The target is a nuclear transport factor 2 (NTF2) family protein from Pseudomonadota, and the binder is a small protein of 63 residues, built mostly from strands. Nothing described here has been made or assayed: the structures and the binding effects alike are computed predictions.

The target's sequence is: MSLLTETDLAEIGAVLPRLYAAVGWNTAKAPDWDVFRRCCHRQAVLVPMGSGAATPVPLDAFVAGMEGQRASGAIRSFDEVELGHRIEGYGNLASVRSSFVATIDGIDRRGVTFAHLVREEGRWLILAAAWENEREGAPLPADLI

The starting binder's sequence is: MPEVKVENKIDDKGKRYVKITVDGDIFNVKKVKMDDEVSAEVDGDRLIVRVNGEIIFDAPKKY

Backbone model:
């Protein structure tokens, strides 16, 4: 296992919480898509796993899809917060397991994000992130709560 | 036919929430009063959740 510095670990650990906070909205708050994009590599892929199949989505398409749900009123409020994370890394590479609770129009769903981060030009950026929602019989990993 | 379960729960702080399970997928309704009526149904591919008759959630039951 390669050792990351304490500064690296702090920066890596802040990426997903920052991304989660940027995506949220309600009647008083709009999403911060500039912050959302800056958490990511320009060619990042975001992958909701949903029940059934992986659906890889390029960063710009993901943002457009979420903004479409906000602008149309299909989702009136969205809030996402990290519960915990674990980090592994080597050099300019890091893997993060992050647990979250997302509140969508008053409905909470918990899940786990697996993200691969790269450091480029002094910044830790999401290159790929996939997430799965908690299901009955498969509780969130204890080390991520 | 999807299996929909609606279960009343009390959290560690003594606050009510309602756990809705749709074929194993978990949807928790927070901020409900003890006497609120909460119901859930699946209409085609959509999960619809009502509190006191008012739809509060209407979205695909799967992402």

We begin with how this starting design sits in its model. Its third strand, residues 25 to 29, does much of the work. Backbone hydrogen bonds tie binder Gly24 to target Glu136 and binder Asn28 to target Asp108, with further ones from the backbones of Asp23 and Ile26 to target Arg135 and Arg109. Nonpolar side chains fill in around them: Phe27 and Val29 lie against target Ile107, Phe57 covers target Ile104 and Ile107, and Ile26 rests on the target's Glu134-Arg135-Glu136 loop. Charges pair up at the edges, with binder Lys19 facing target Glu136, Asp25 facing Arg135 and Lys30 facing Asp108. Near the chain's end, Lys62 touches target Ser51 and Tyr63 lies on target Arg109. This is the first working design, and each variant is compared with whichever design holds that place at the time.

The first variant is p.Tyr63Phe, in the binder's last residue. Upon this replacement, the complex with the target is predicted to form about as readily, so the working design stays as it is. Tyr63 lies on target Arg109; Phe63 turns to target Ile104 instead. The ring remains and only the hydroxyl goes, so one nonpolar contact plausibly makes up for the other lost one.

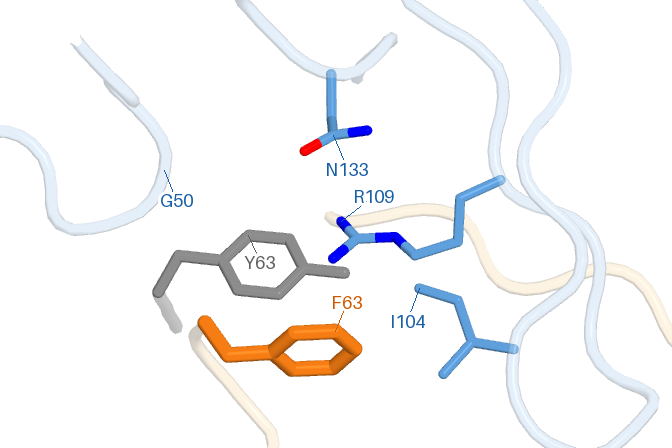
Close-up of p.Tyr63Phe, with the old side chain in gray, the new one in orange, and the target's Gly50, Ile104, Arg109 and Asn133 in blue. Dashes in these pictures mark polar contacts in a single prediction; only those that persist from model to model count as bonds in the text.

The same position now takes an acid, p.Tyr63Asp. Put simply, the replacement is predicted to make this binder stick to the target about as before, and it is not carried forward. Asp63 gives up the aromatic contact but forms a salt bridge with target Arg109, a hydrogen bond to target Asn133 and a contact with Gly50. Opposite charges probably compensate for the missing ring.

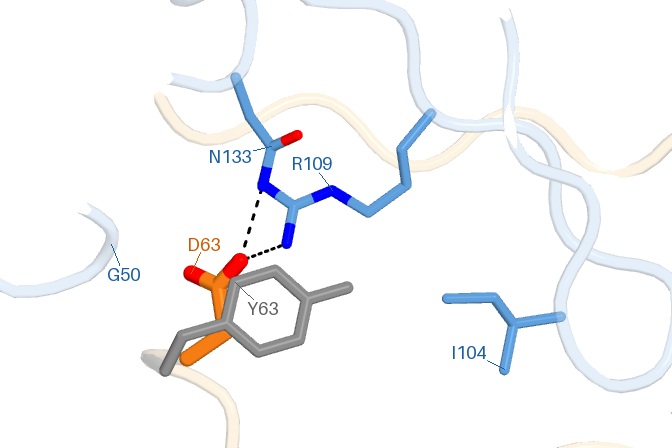
Close-up of p.Tyr63Asp, with target residues Gly50, Ile104, Arg109 and Asn133.

Next comes p.Asp25Lys, at the start of the third strand. This variant's affinity for the target is estimated to be lower than that of the working design, which is kept. Asp25 holds a salt bridge with target Arg135. Lys25 has only slight contact with Gly50, Arg109 and Arg135, and although Tyr63 gains hydrogen bonds to Gln69 and Arg109, Lys62 leaves Ser51. The likely reason is charge: a lysine beside two arginines meets repulsion where the aspartate met attraction.

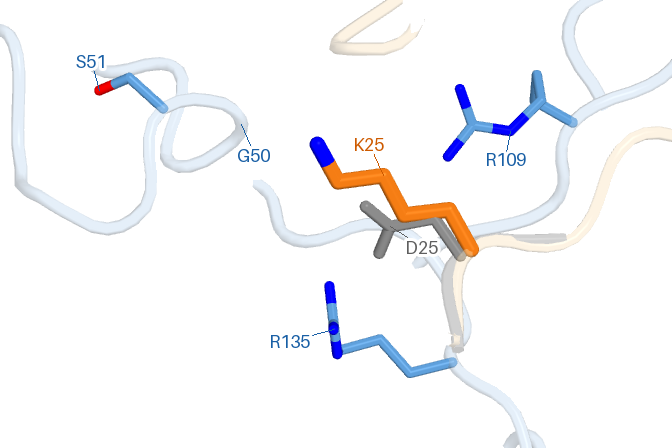
Close-up of p.Asp25Lys, with target residues Gly50, Ser51, Arg109 and Arg135.

One residue along the strand, the replacement is p.Ile26Asn. What it does, basically, is reduce predicted binding, and by a large margin, so Ile26 stays. In the working design this side chain lies on target Glu134, Arg135 and Glu136, while its backbone bonds to Arg109. The variant yields no pose that can be trusted, so its new contacts cannot be read. A plausible cause is that a polar amide replaces the nonpolar side chain that covered this loop.

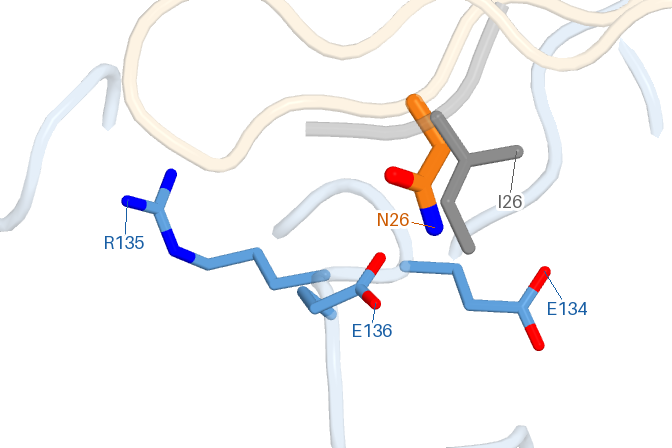
Close-up of p.Ile26Asn, with target residues Glu134, Arg135 and Glu136.

Three replacements now arrive together: p.Asp25Glu + p.Phe27Glu + p.Lys30Ile. Upon these changes, the complex is predicted to form far less readily, and none is kept. Asp25 and Lys30 hold salt bridges with target Arg135 and Asp108, and Phe27 lies on Ile107 and Arg109. No reliable pose comes out of the model. Glu25 keeps its charge, whereas Glu27 puts a charge beside Ile107 and Ile30 removes Asp108's partner; either could plausibly hurt, but the trio does not separate them.

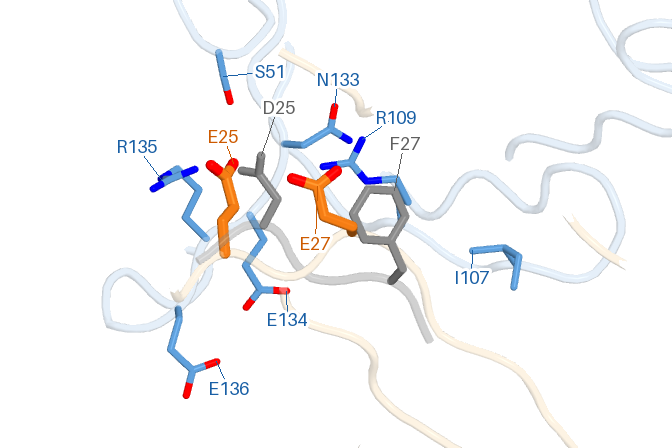
Close-up of p.Asp25Glu and p.Phe27Glu, with the variant laid onto the earlier design's pose and target residues Ser51, Ile107, Arg109, Asn133, Glu134, Arg135 and Glu136 drawn.

The next variant is p.Gly24His + p.Asn28His + p.Lys62Tyr. Put simply, the set is predicted to make this binder stick to the target less tightly, and the working design stands. The backbone bonds from positions 24 and 28 to target Glu136 and Asp108 survive. His24 adds contact with Arg135, Tyr62 shifts from Ser51 to Gly50, and Lys61 gains a backbone bond to Arg109, but those from Asp23 to Arg135 and Ile26 to Arg109 disappear. Those losses may explain the drop, though which replacement causes them is unresolved.

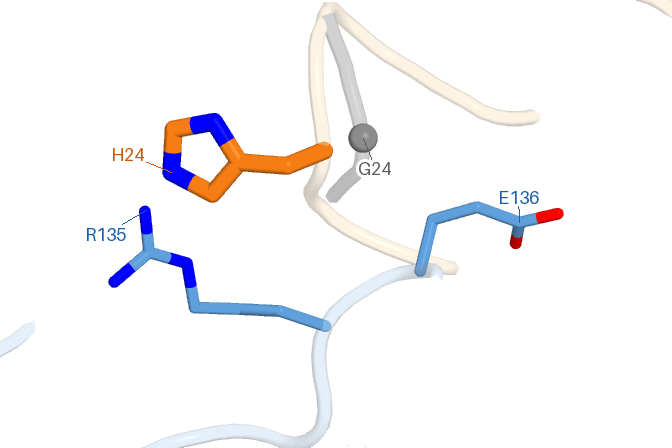
Close-up of p.Gly24His, with target residues Arg135 and Glu136.

Another trio follows: p.Gly24Lys + p.Asp25Trp + p.Tyr63Ser. The variant's affinity for the target is estimated to be far lower than that of the working design, and all three are dropped. Before the change, Gly24 bonds to target Glu136 through its backbone, Asp25 pairs with Arg135 and Tyr63 lies on Arg109. Afterwards, the complex has no dependable pose. Loss of the negative charge at 25 is one plausible contributor among three.

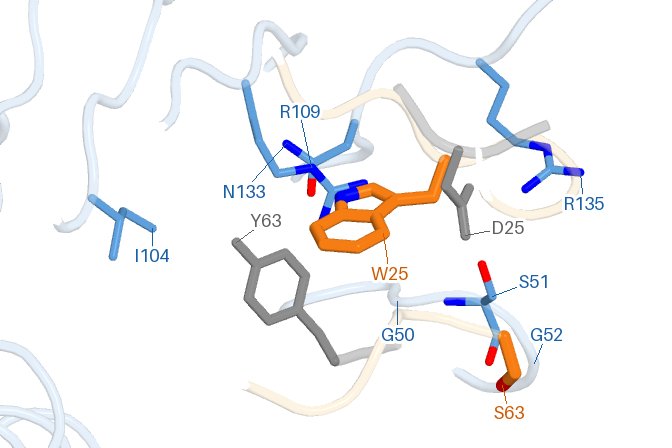
Close-up of p.Tyr63Ser and p.Asp25Trp, with the variant laid onto the earlier design's pose and target residues Gly50, Ser51, Gly52, Ile104, Arg109, Asn133 and Arg135 drawn.

Back to a single position, in mid-strand: p.Phe27Met. What this replacement does, basically, is reduce predicted binding, so Phe27 remains. Met27 still touches target Ile107 and Arg109, just as Phe27 does. Around it, Thr21 gains contact with Glu136, Ile26 trades its backbone bond to Arg109 for one to Glu134, and Lys62 leaves Ser51. The contacts do not clearly account for the result; the loss of an aromatic ring is a possible reason.

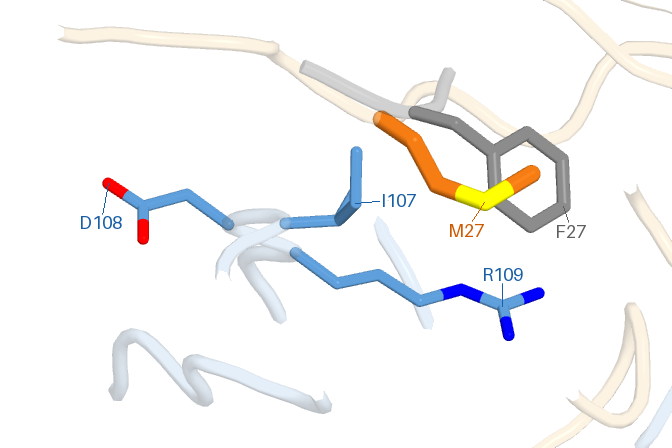
Close-up of p.Phe27Met, with target residues Ile107, Asp108 and Arg109.

At the end of the chain, the next variant combines p.Ala59Phe + p.Lys61Tyr + p.Tyr63Phe. Upon these changes, the complex is predicted to form far more readily, and all three are carried forward into a new working design. Ala59 and Lys61 had no steady contact with the target. Phe59 now covers target Gln69, Ala74 and Ile75, while Tyr61 only grazes Arg109. Phe63 lies on Ile104 and Arg109, its backbone bonding to Asn133, and binder Val49 reaches Ile107. Added aromatic surface is the likely benefit. Tyr63Phe alone changed little in the starting design, but the shares of the other two remain unseparated.

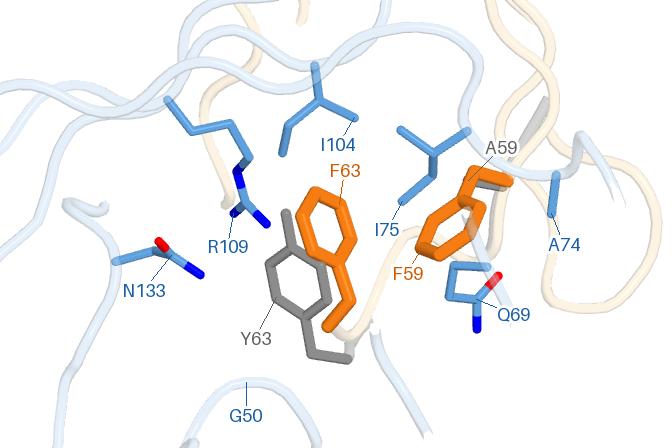
Close-up of p.Tyr63Phe and p.Ala59Phe, with target residues Gly50, Gln69, Ala74, Ile75, Ile104, Arg109 and Asn133.

On this new background comes p.Phe27Glu + p.Asn28Ala + p.Phe57Lys. Put simply, the set is predicted to make this binder stick to the target much less tightly, and it is not kept. Phe27 and Phe57 both lie on target Ile107, with Phe57 also on Ile104, while Asn28 bonds to Asp108 through its backbone. The variant gives no trustworthy pose. Placing two charges where two aromatic rings met isoleucines is a plausible cause, though the three changes cannot be told apart.

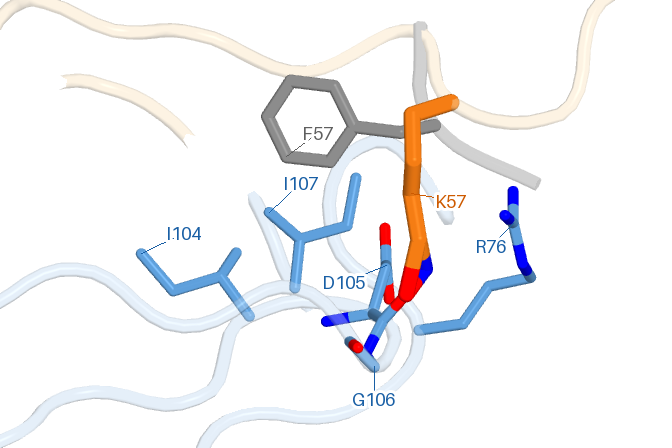
Close-up of p.Phe57Lys, with target residues Arg76, Ile104, Asp105, Gly106 and Ile107.

The following variant is p.Lys19Leu + p.Asp25Ser + p.Ile56Leu. Its affinity for the target is estimated to be lower than that of the working design, which continues unchanged. Leu19 hardly meets target Glu136, where Lys19 made a salt bridge, and Ser25 has a hydrogen bond to Arg109 in place of a salt bridge with Arg135. Leu56 keeps the backbone bond to Arg76 and adds contact with Ile107. Phe59 and Phe63 also shift their contacts. Losing two charged pairings probably outweighs the gain, but the effects are not isolated.

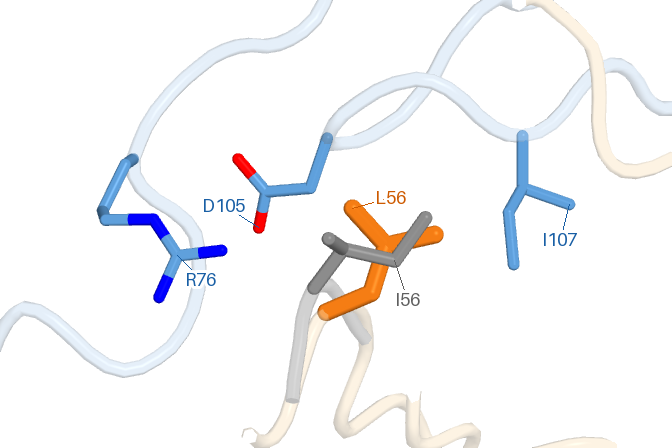
Close-up of p.Ile56Leu, with target residues Arg76, Asp105 and Ile107.

Charge and size both change in p.Lys19Asp + p.Asn28Leu + p.Phe63Leu. What this set does, basically, is reduce predicted binding by a large margin, so the working design holds. Lys19 pairs with target Glu136, Asn28 makes its backbone bond to Asp108, and Phe63 lies on Ile104 and Arg109. With the replacements, no firm pose emerges. Asp19 would set like charge against Glu136, a likely problem, but the other two changes may also contribute.

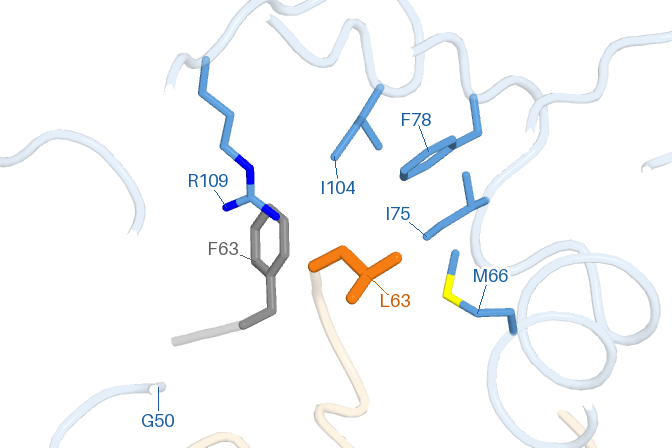
Close-up of p.Phe63Leu, with target residues Gly50, Met66, Ile75, Phe78, Ile104 and Arg109.

Now p.Ile56Met + p.Lys62Pro + p.Phe63Trp. Upon these changes, the complex is predicted to form far less readily, and they are set aside. Trp63 finds target Phe78 and Ile104, with a backbone bond to Arg109. Met56, however, loses its backbone bond to Arg76, Pro62 loses Ser51, Ile26 loses its backbone bond to Arg109, and Phe59 leaves Gln69. Trp63's larger ring may crowd its neighbors, but the contacts do not show which replacement is responsible.

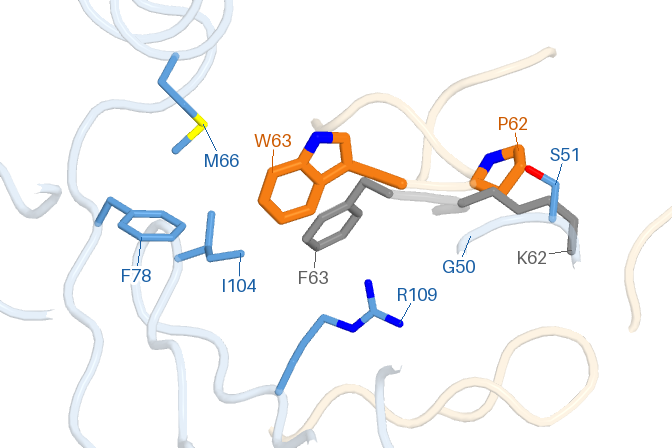
Close-up of p.Phe63Trp and p.Lys62Pro, with target residues Gly50, Ser51, Met66, Phe78, Ile104 and Arg109.

The next set is p.Ile26Gln + p.Lys62Ile + p.Phe63Arg. Put simply, it is predicted to make this binder stick to the target much less tightly, and nothing is carried over. Gln26 keeps contact with target Arg135 and Glu136 but not Glu134, and its backbone bond to Arg109 is gone. Ile62 still touches Ser51. Arg63 has only faint contact with Gly50, Arg109 and Asn133, and the Lys19-Glu136 salt bridge breaks. Arg63 beside Arg109, like charge against like, is a plausible part of the trouble.

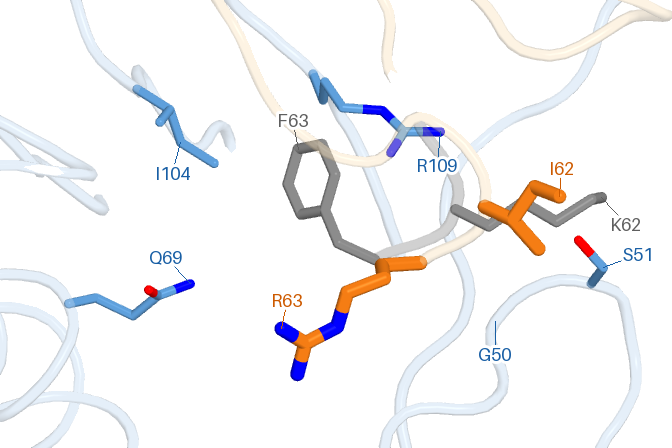
Close-up of p.Phe63Arg and p.Lys62Ile, with target residues Gly50, Ser51, Gln69, Ile104 and Arg109.

A single change in the sixth strand follows, p.Phe57Ala. This variant's affinity for the target is estimated to be higher than that of the working design, so Ala57 is carried forward with the aromatic changes at 59, 61 and 63. Phe57 lies on target Ile104 and Ile107; Ala57 touches Asp105 and Ile107. Phe59 lets go of Gln69 and Ile75, yet Arg46 gains a hydrogen bond to the backbone of Ala74, and the backbones of Asp58 and Ile26 bond to Asp105 and Glu134. A smaller side chain may let the neighbors settle better.

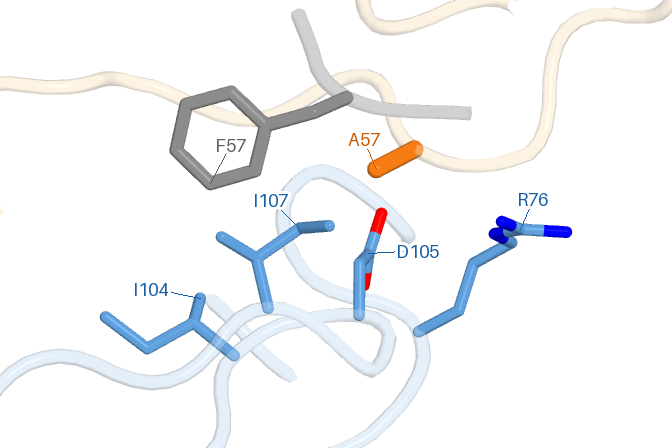
Close-up of p.Phe57Ala, with target residues Arg76, Ile104, Asp105 and Ile107.

Position 27 returns, alone, as p.Phe27Glu. What this replacement does, basically, is reduce predicted binding by a large margin, and Phe27 stays. Glu27 does form a salt bridge with target Arg109, but it gives up Ile107. Elsewhere, the salt bridges from Lys19 to Glu136 and Asp25 to Arg109 vanish, as does Asp58's backbone bond to Asp105. One new charge pair apparently cannot repay the loss of a nonpolar ring and these surrounding contacts.

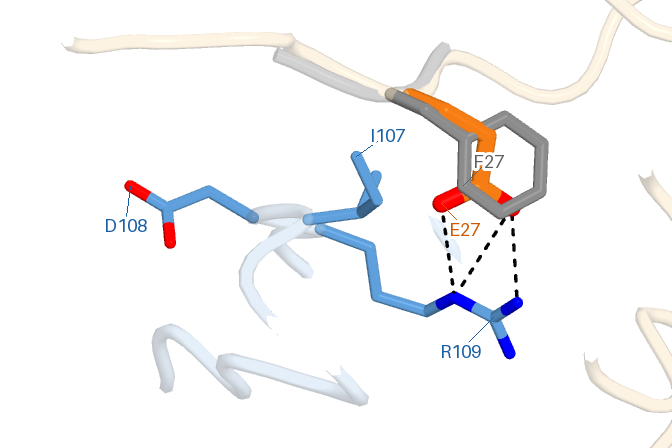
Close-up of p.Phe27Glu, with target residues Ile107, Asp108 and Arg109.

Next is p.Asp25Glu, now by itself. Upon this replacement, the complex is predicted to form more readily, and Glu25 joins the working design. Asp25 had come to pair with both target Arg109 and Arg135. Glu25 keeps the salt bridge with Arg109, gives up the one with Arg135, and gains a hydrogen bond to Asn133; nearby, Pro60 touches Ala74. The negative charge is preserved on a slightly longer side chain, which probably helps it reach Asn133.

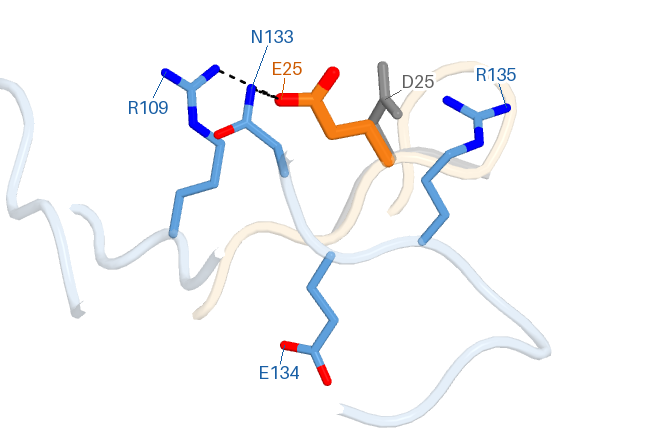
Close-up of p.Asp25Glu, with target residues Arg109, Asn133, Glu134 and Arg135.

The last variant is p.Ile26Val. Its affinity for the target is estimated to be close to that of the working design, so Ile26 is retained. Val26 keeps the backbone bond to target Glu134 and still covers Glu134, Arg135 and Glu136. The two side chains are both nonpolar and differ little in size, which fits the similar prediction.

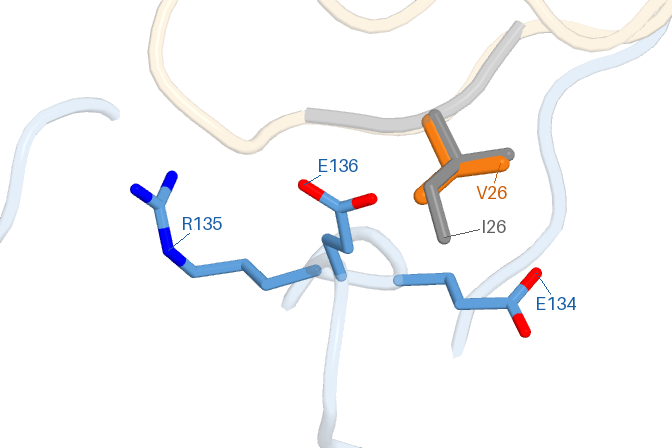
Close-up of p.Ile26Val, with target residues Glu134, Arg135 and Glu136.

The best design overall is therefore the starting binder carrying p.Asp25Glu + p.Phe57Ala + p.Ala59Phe + p.Lys61Tyr + p.Tyr63Phe, predicted to bind far better than the start. In its model, Phe63 reaches target Met66, Gln69, Ile75, Phe78 and Ile104, and Phe59 covers Ile104, Asp105 and Ile107.

The final sequence is: MPEVKVENKIDDKGKRYVKITVDGEIFNVKKVKMDDEVSAEVDGDRLIVRVNGEIIADFPYKF

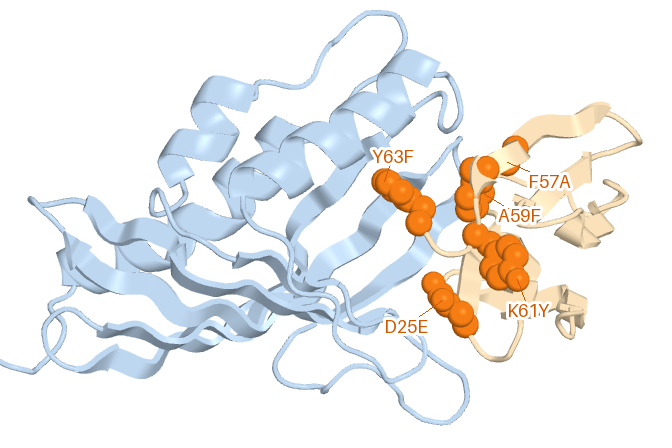
The whole final complex, with the target in pale blue, the binder in pale orange, and the side chains that differ from the start shown as orange spheres.

What, then, do the predictions favor against this target? At position 27, they favor an aromatic side chain over target Ile107 and Arg109: methionine is predicted to weaken binding and glutamate to weaken it greatly. At 26, a nonpolar side chain suits the 134-136 loop, with isoleucine and valine about equal and asparagine much worse. At 25, beside Arg109 and Arg135, they favor an acid, glutamate over aspartate in the later design, and count against lysine.

In the sixth strand, a small alanine at 57 is preferred to phenylalanine. Aromatic residues at 59, 61 and 63 work well as a group, facing a largely nonpolar patch around Ile75 and Ile104, but their individual shares are unsettled. At 63, tyrosine, phenylalanine and aspartate looked alike in the starting design, so the ring alone is not proven essential.

Lysines at 19 and 30 pair with target Glu136 and Asp108 and seem worth keeping, though they were replaced only in combinations. The backbone bonds of residues 24 and 28 also deserve protection. Above all, avoid putting a charge where a ring meets Ile107, or a positive charge beside the target's arginines. One blemish remains untested: binder Glu7 sits near target Glu136, like charge facing like.